How does a small protein hold on to a surface that water already suits? The site in question, on a bacterial YCII-related domain-containing protein, is mostly helical and rich in charged and polar side chains, with only a few nonpolar ones among them. Covering it means displacing water, and a binder has to offer something in return.

The target sequence is: MYIIILTYQKDLSEVEKHLEAHRTYLDKHYVSGHFIASGAQVPRKGGVILCKANSRGEVETVIAQDPFHEHRIAAYQIIEFVPTKYSEEFSKVLL

The starting design, a 63-residue minibinder, is: SEELLEYAKGFSLEEFEDFMVEYIKELRKADEAAGLDYSDEVYERFFRAQRRRWLEKKAEAAR

Co-folded model of the target and the binder:
């Protein structure tokens, strides 16, 4: 399982120009089953995506489709983790 | 995207659906070129999600 941390590299005015394209990209990957949850950081210095994928290479491929990646809006950090303890409701995500 | 839905803002429903068919063809080609192999159901659900958002925006504009 993966956490993707986005850190904005441009002013929020530039971020907002691409925000709806980014949301369409997120819509696709919610439907593809890769994206579980996403949201803005607080404070809004970037975003976070909780992601399922078969490999880090697949995560990198999915990130490359992000308009924020194409336009250099964000830098990306990928953290892999193995859920060893979780709520009953979260177990449905792992199936 | 806002760009996708903004571009199609003045379309009729038929024009929007025709546009989305072509958009998805190009999206599918790009996915396959990147080594991503998604089912038809993924693209159908994406189409429905974008149509729902487009219809919502159109209804908001009509108020």
């Amino acid at each position: 399982m993966y956490i993707i941390i986005l850190t904005y590299q441009k002013d929020l005015s530039e971020v907002e120009k691409h925000l709806e394209a980014h949301r369409t990209y997120l819509d696709k990957h919610y439907v593809s089953g890769h994206f579980i949850a996403s949201g803005a950081q607080v404070p809004r210095k970037g975003g976070v995506i909780l992601c399922k994928a078969n490999s880090r290479g697949e995560v990198e491929t999915v990130i490359a489709q992000d308009p924020f990646h194409e336009h250099r809006i964000a830098a990306y950090q990928i953290i892999e983790f193995v859920p060893t303890k979780y709520s009953e409701e979260f177990s449905k995500v792992l199936l | 995207s806002e760009e996708l839905l903004e571009y199609a803002k003045g379309f009729s429903l038929e024009e929007f659906e025709d546009f989305m068919v072509e958009y998805i063809k190009e999206l599918r080609k790009a996915d396959e070129a990147a080594g991503l192999d998604y089912s038809d159901e993924v693209y159908e659900r994406f189409f429905r999600a974008q149509r729902r958002r487009w219809l919502e925006k159109k209804a908001e504009a009509a108020r």

Each trial compares a variant with the baseline, meaning the best design so far. All the structures, and every gain or loss in binding, are computed predictions that no measurement has confirmed.

## Trial 1: F46V

What happens when F46V puts a small, branched valine in place of a phenylalanine in the binder's third helix?

Result: Predicted affinity falls, and the starting design remains the baseline. Phe46 lies against the target's Thr24, Asp27 and Lys28, whereas the valine variant cannot be placed reliably on the target. Even polar residues have carbon atoms to pack against, and a broad ring probably covers them in a way that valine cannot.

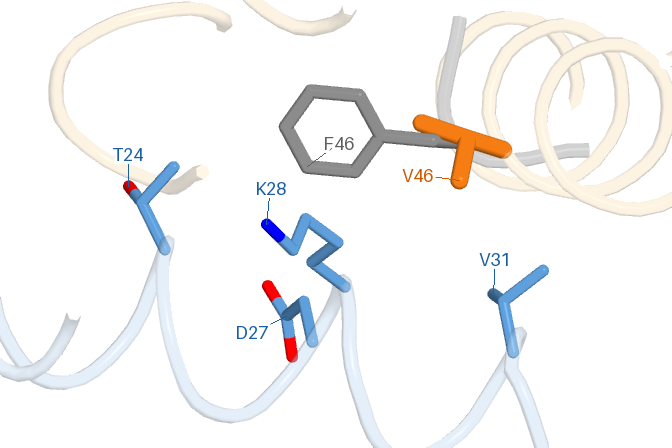
F46V beside target Thr24, Asp27, Lys28 and Val31, with the old side chain in gray, the new one in orange and target residues in blue. Throughout, dashed lines are the polar contacts of just the one model drawn; the description keeps to bonds found in a majority of the models.

## Trial 2: L36Y

How does L36Y, which exchanges a leucine in a binder loop for tyrosine, affect the complex?

Result: The change is predicted to destabilize the complex and is set aside. Leu36 rests on the target's Thr61, but with tyrosine the modelled binding arrangement is uncertain. The longer, rigid ring may be a poor match for the space that leucine occupies.

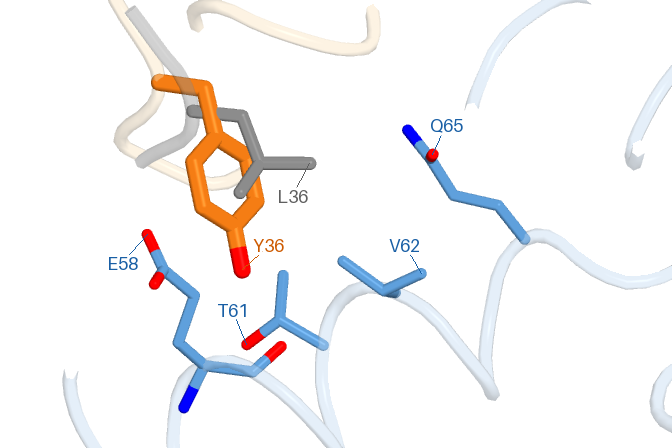
L36Y overlaid on the earlier design's pose, with target Glu58, Thr61, Val62 and Gln65.

## Trial 3: V42Y

What does V42Y do by bringing a tyrosine into the binder's third helix?

Result: This variant is expected to be a weaker binder, so valine stays. Val42 nestles against the target's Val31 and Ser32. No dependable structure of the complex emerges with tyrosine, which leaves crowding by the larger side chain as a plausible guess.

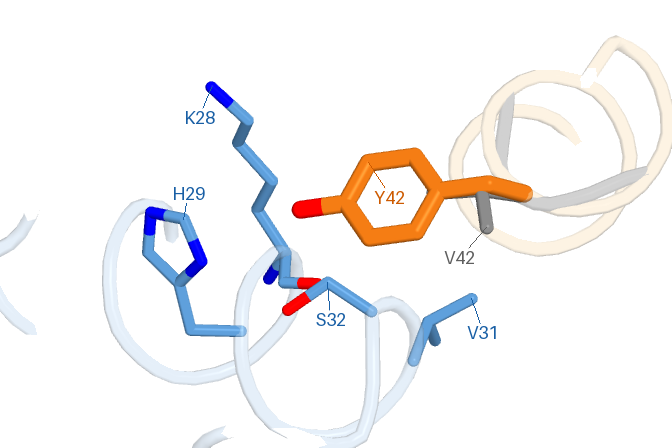
V42Y superimposed on the earlier design's pose, near target Lys28, His29, Val31 and Ser32.

## Trial 4: L27D

L27D turns a nonpolar leucine in the binder's second helix into a negatively charged aspartate. How does the design respond?

Result: Predicted affinity rises sharply, and L27D joins the baseline. Leucine simply leans on the target's Lys28, while aspartate forms a salt bridge with it. Lysine offers both a hydrocarbon stem and a positive tip, and from this position, pairing with the charge appears to be worth much more than nonpolar contact alone.

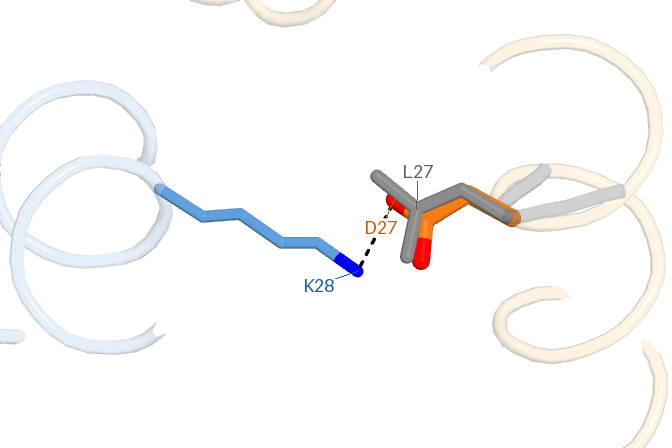
L27D next to target Lys28.

## Trial 5: V42Y

With aspartate now at binder position 27, what is the effect of V42Y?

Result: It is predicted to diminish binding greatly, and the baseline keeps Val42. Valine's contact with target Val31 and Ser32 gives way to a model too uncertain to interpret. The new salt bridge apparently does nothing to help accommodate the ring.

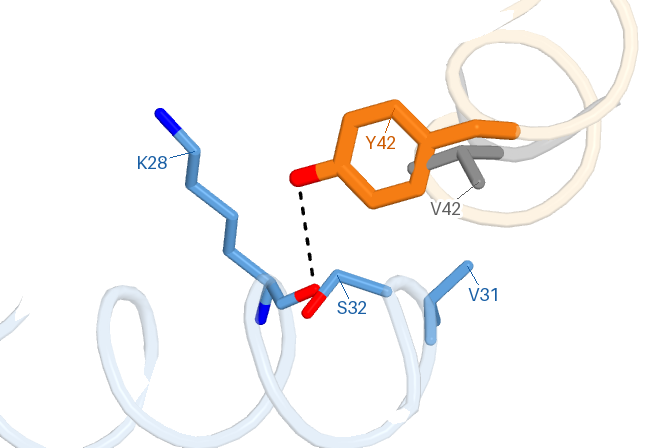
V42Y with target Lys28, Val31 and Ser32.

## Trial 6: A49V

What comes of A49V, which enlarges an alanine in the binder's third helix to valine?

Result: The change is expected to help, and it is carried forward alongside L27D. Ala49 makes no consistent contact with the target, but valine reaches the target's Asp27 (a different residue from the binder's new Asp27). Its extra methyl groups probably fill a small gap between the helices.

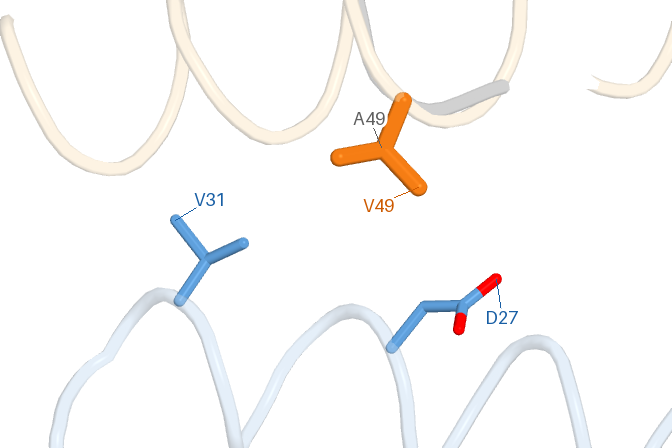
A49V near target Asp27 and Val31.

## Trial 7: D31Q

D31Q replaces an aspartate in the binder's second helix with a longer, neutral glutamine. Which way does predicted affinity move?

Result: It falls steeply, so the binder retains Asp31. This aspartate makes a salt bridge to target Lys28 and a hydrogen bond to target Gln65, and the glutamine variant has no trustworthy bound position. Glutamine can form hydrogen bonds but cannot supply a negative charge, which suggests that the charge matters, although the added length may also contribute.

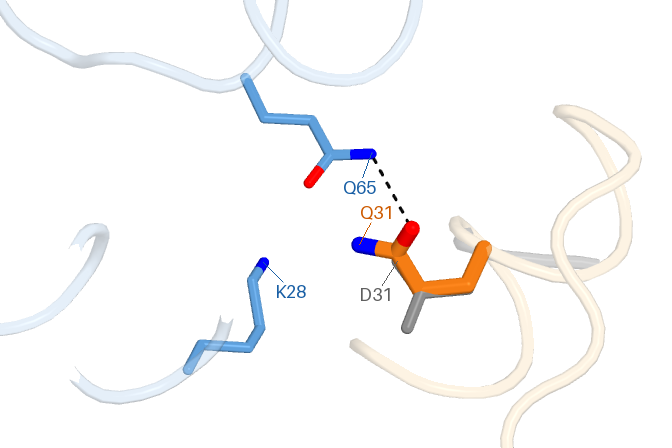
D31Q beside target Lys28 and Gln65.

## Trial 8: D27Y

How does the design fare when D27Y places an aromatic ring at binder position 27?

Result: It is expected to be a much weaker binder, and aspartate stays. Tyrosine still lies against target Lys28, and the binder's Tyr38 gains contact with that lysine too, but the salt bridge is gone. Leucine and tyrosine each provide packing here and each rank far below aspartate, pointing to charge pairing as the likely difference.

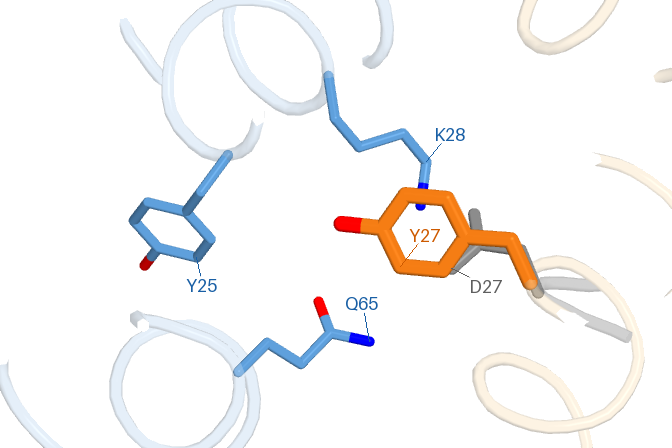
D27Y among target Tyr25, Lys28 and Gln65.

## Trial 9: R53A

What follows from R53A, an arginine-to-alanine change in the binder's third helix?

Result: The change is expected to hurt and is not kept. Arg53 forms salt bridges with the target's Glu20 and Asp27, while alanine has no lasting contact with the target. This acidic patch seems to favor a long, positive side chain.

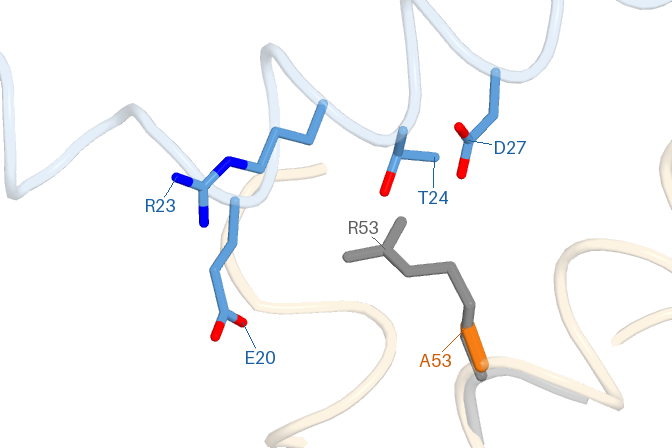
R53A with target Glu20, Arg23, Thr24 and Asp27.

## Trial 10: V42A

V42A puts a smaller side chain at binder position 42. What does that do?

Result: It is predicted to diminish binding, leaving the baseline as it is. Alanine only grazes target Val31 and Ser32, where valine sits snugly. With both alanine and tyrosine ranking lower, the position appears to prefer an intermediate size.

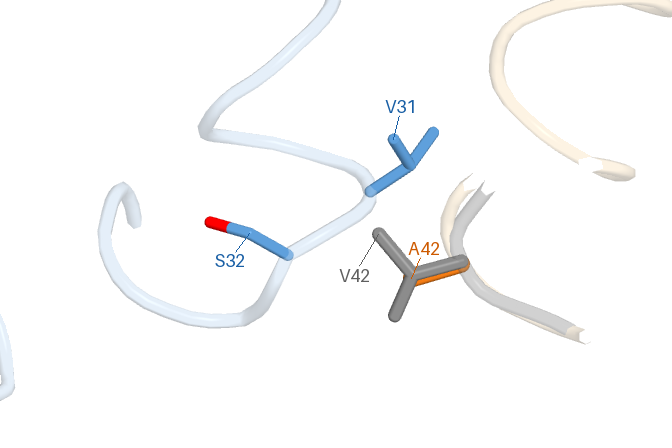
V42A opposite target Val31 and Ser32.

## Trial 11: L36S

What happens when L36S gives the binder's loop a small, polar serine in place of leucine?

Result: The change is predicted to destabilize the complex severely, so Leu36 remains. Leucine's contact with target Thr61 has no clear counterpart, because the variant's placement is unresolved. Taken with L36Y, this suggests a need for moderate nonpolar bulk, perhaps to cover threonine's methyl group.

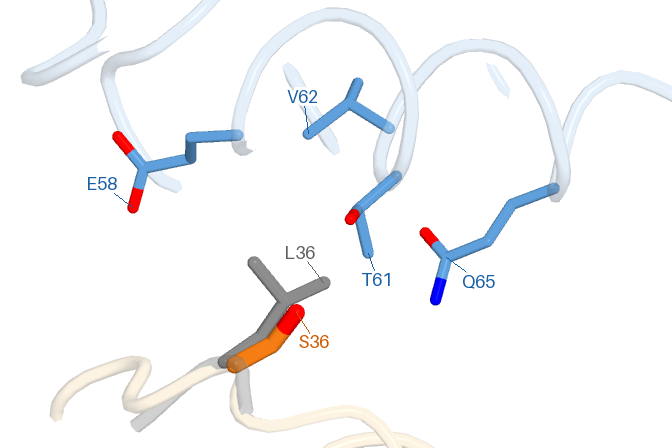
L36S overlaid on the earlier design's pose, with target Glu58, Thr61, Val62 and Gln65.

## Trial 12: L4V

How does L4V, a change from leucine to valine in the binder's first helix, play out?

Result: Predicted affinity is essentially unchanged, and the baseline keeps Leu4. Either side chain sits against the target's Thr24, so this contact seems to tolerate a modest difference in length and branching.

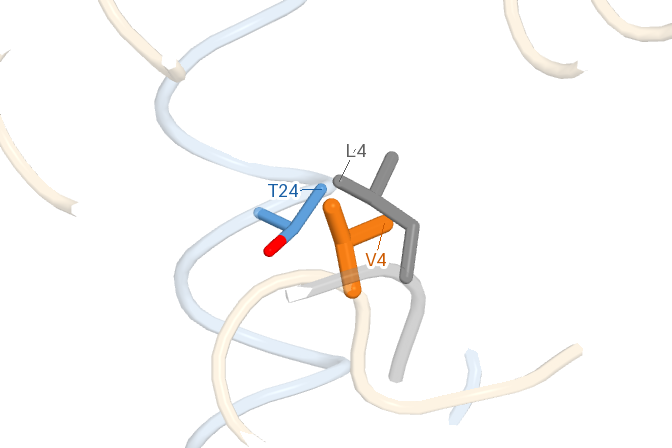
L4V beside target Thr24.

## Trial 13: E3S

Near the binder's N-terminus, E3S swaps glutamate for serine. What is the effect?

Result: The change is predicted to boost binding, and it joins L27D and A49V in the baseline. Serine preserves contact with target Glu20 and Ala21 but gives up glutamate's hydrogen bond to target Thr24. Meanwhile, the binder's Ser1 gains a backbone hydrogen bond to target His18. A small, neutral residue may let the end of the chain settle closer, while also easing repulsion from Glu20.

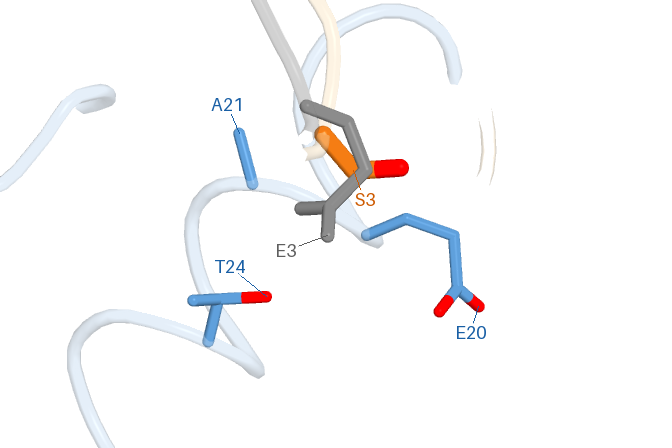
E3S near target Glu20, Ala21 and Thr24.

## Trial 14: Y38T

Y38T exchanges tyrosine for threonine, another hydroxyl-bearing residue, in a binder loop. How do they compare?

Result: The threonine variant is expected to be a weaker binder, so Tyr38 stays. Tyrosine lies against the target's His29, Ser32 and His34 and hydrogen bonds to His34, whereas threonine maintains no contact. It probably lacks both the ring's surface and the reach to deliver its hydroxyl.

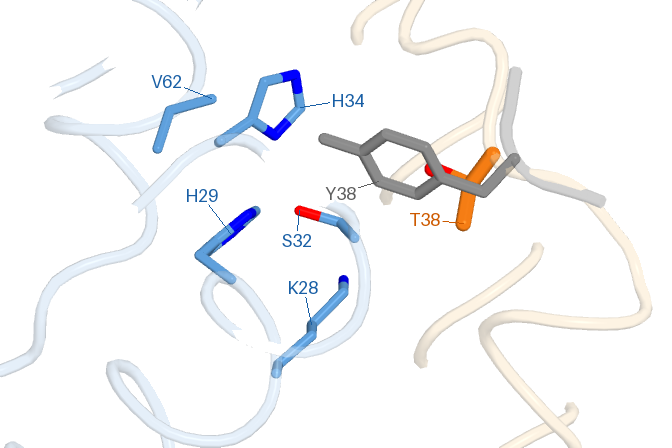
Y38T with target Lys28, His29, Ser32, His34 and Val62.

## Trial 15: S3K

What does S3K do by introducing a positively charged lysine at binder position 3?

Result: Predicted affinity falls a long way, and serine is retained. Ser3 sits against target Glu20 and Ala21, but lysine only brushes target Lys17 and Ala21. The binder also loses the backbone hydrogen bond from Ser1 to target His18 and the contact between Leu4 and target Thr24. Since serine outranks long side chains of either charge, size may be the main issue, with repulsion from Lys17 possibly adding to lysine's cost.

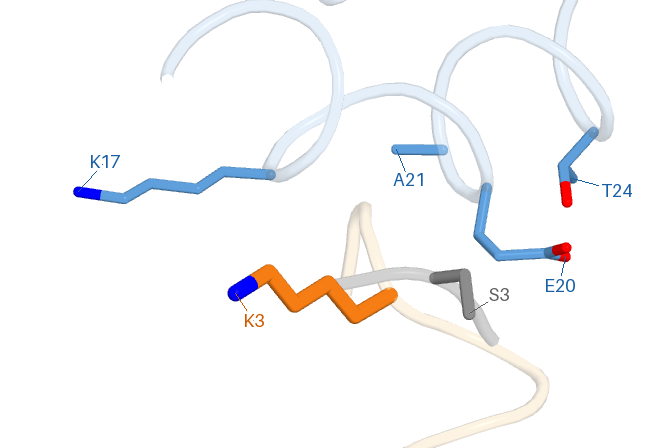
S3K among target Lys17, Glu20, Ala21 and Thr24.

## Trial 16: V42Y

How does V42Y behave on a baseline carrying E3S/L27D/A49V?

Result: It is expected to hurt a great deal, and Val42 stays. This time the tyrosine can be placed: it keeps valine's contacts with target Val31 and Ser32, presses against target Lys28 and hydrogen bonds to that lysine's backbone. However, the binder's Asp27 loses its packing against Lys28. Tyrosine also ranks lower when position 27 is leucine, so that loss is unlikely to be the whole explanation, and excess bulk is the inference that fits every background.

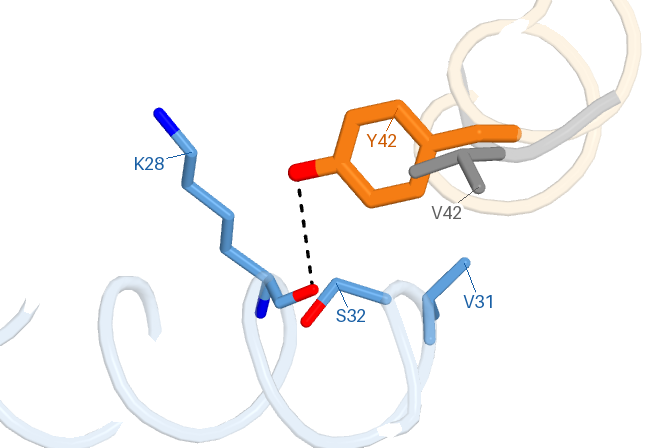
V42Y beside target Lys28, Val31 and Ser32.

## What this target wants from a binder

The best design overall carries E3S/L27D/A49V. It is expected to be a much stronger binder than the start, and its interface is modelled with confidence.

Its sequence is: SESLLEYAKGFSLEEFEDFMVEYIKEDRKADEAAGLDYSDEVYERFFRVQRRRWLEKKAEAAR

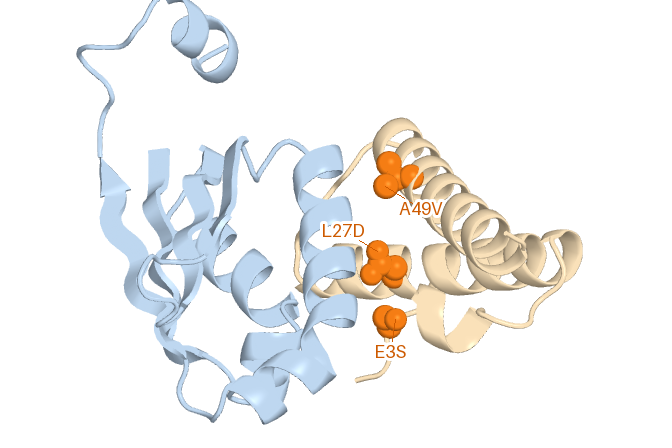
The whole final complex, with the target in pale blue, the binder in pale orange and the side chains changed by E3S/L27D/A49V as orange spheres.

The predictions favor a binder that answers the target's charges locally. Aspartates at binder positions 27 and 31 pair with target Lys28, and the neutral alternatives tried at either position rank far lower. Binder position 53 does better with arginine, which in the final model pairs with the target's Asp27.

Around those charges, the predictions favor side chains sized to their surroundings. On the binder, that means aromatic rings at Phe46 and Tyr38, leucine at position 36, and valines at positions 42 and 49. Near the N-terminus, a small serine suits position 3, while position 4 accepts leucine or valine.

The changes to avoid, by the same predictions, are removing the salt bridges, shrinking the aromatic residues, placing a long, charged side chain at position 3, and moving positions 36 or 42 to either tyrosine or a very small residue. As tyrosine at position 42 shows, a side chain can touch more of the target and still lower predicted affinity.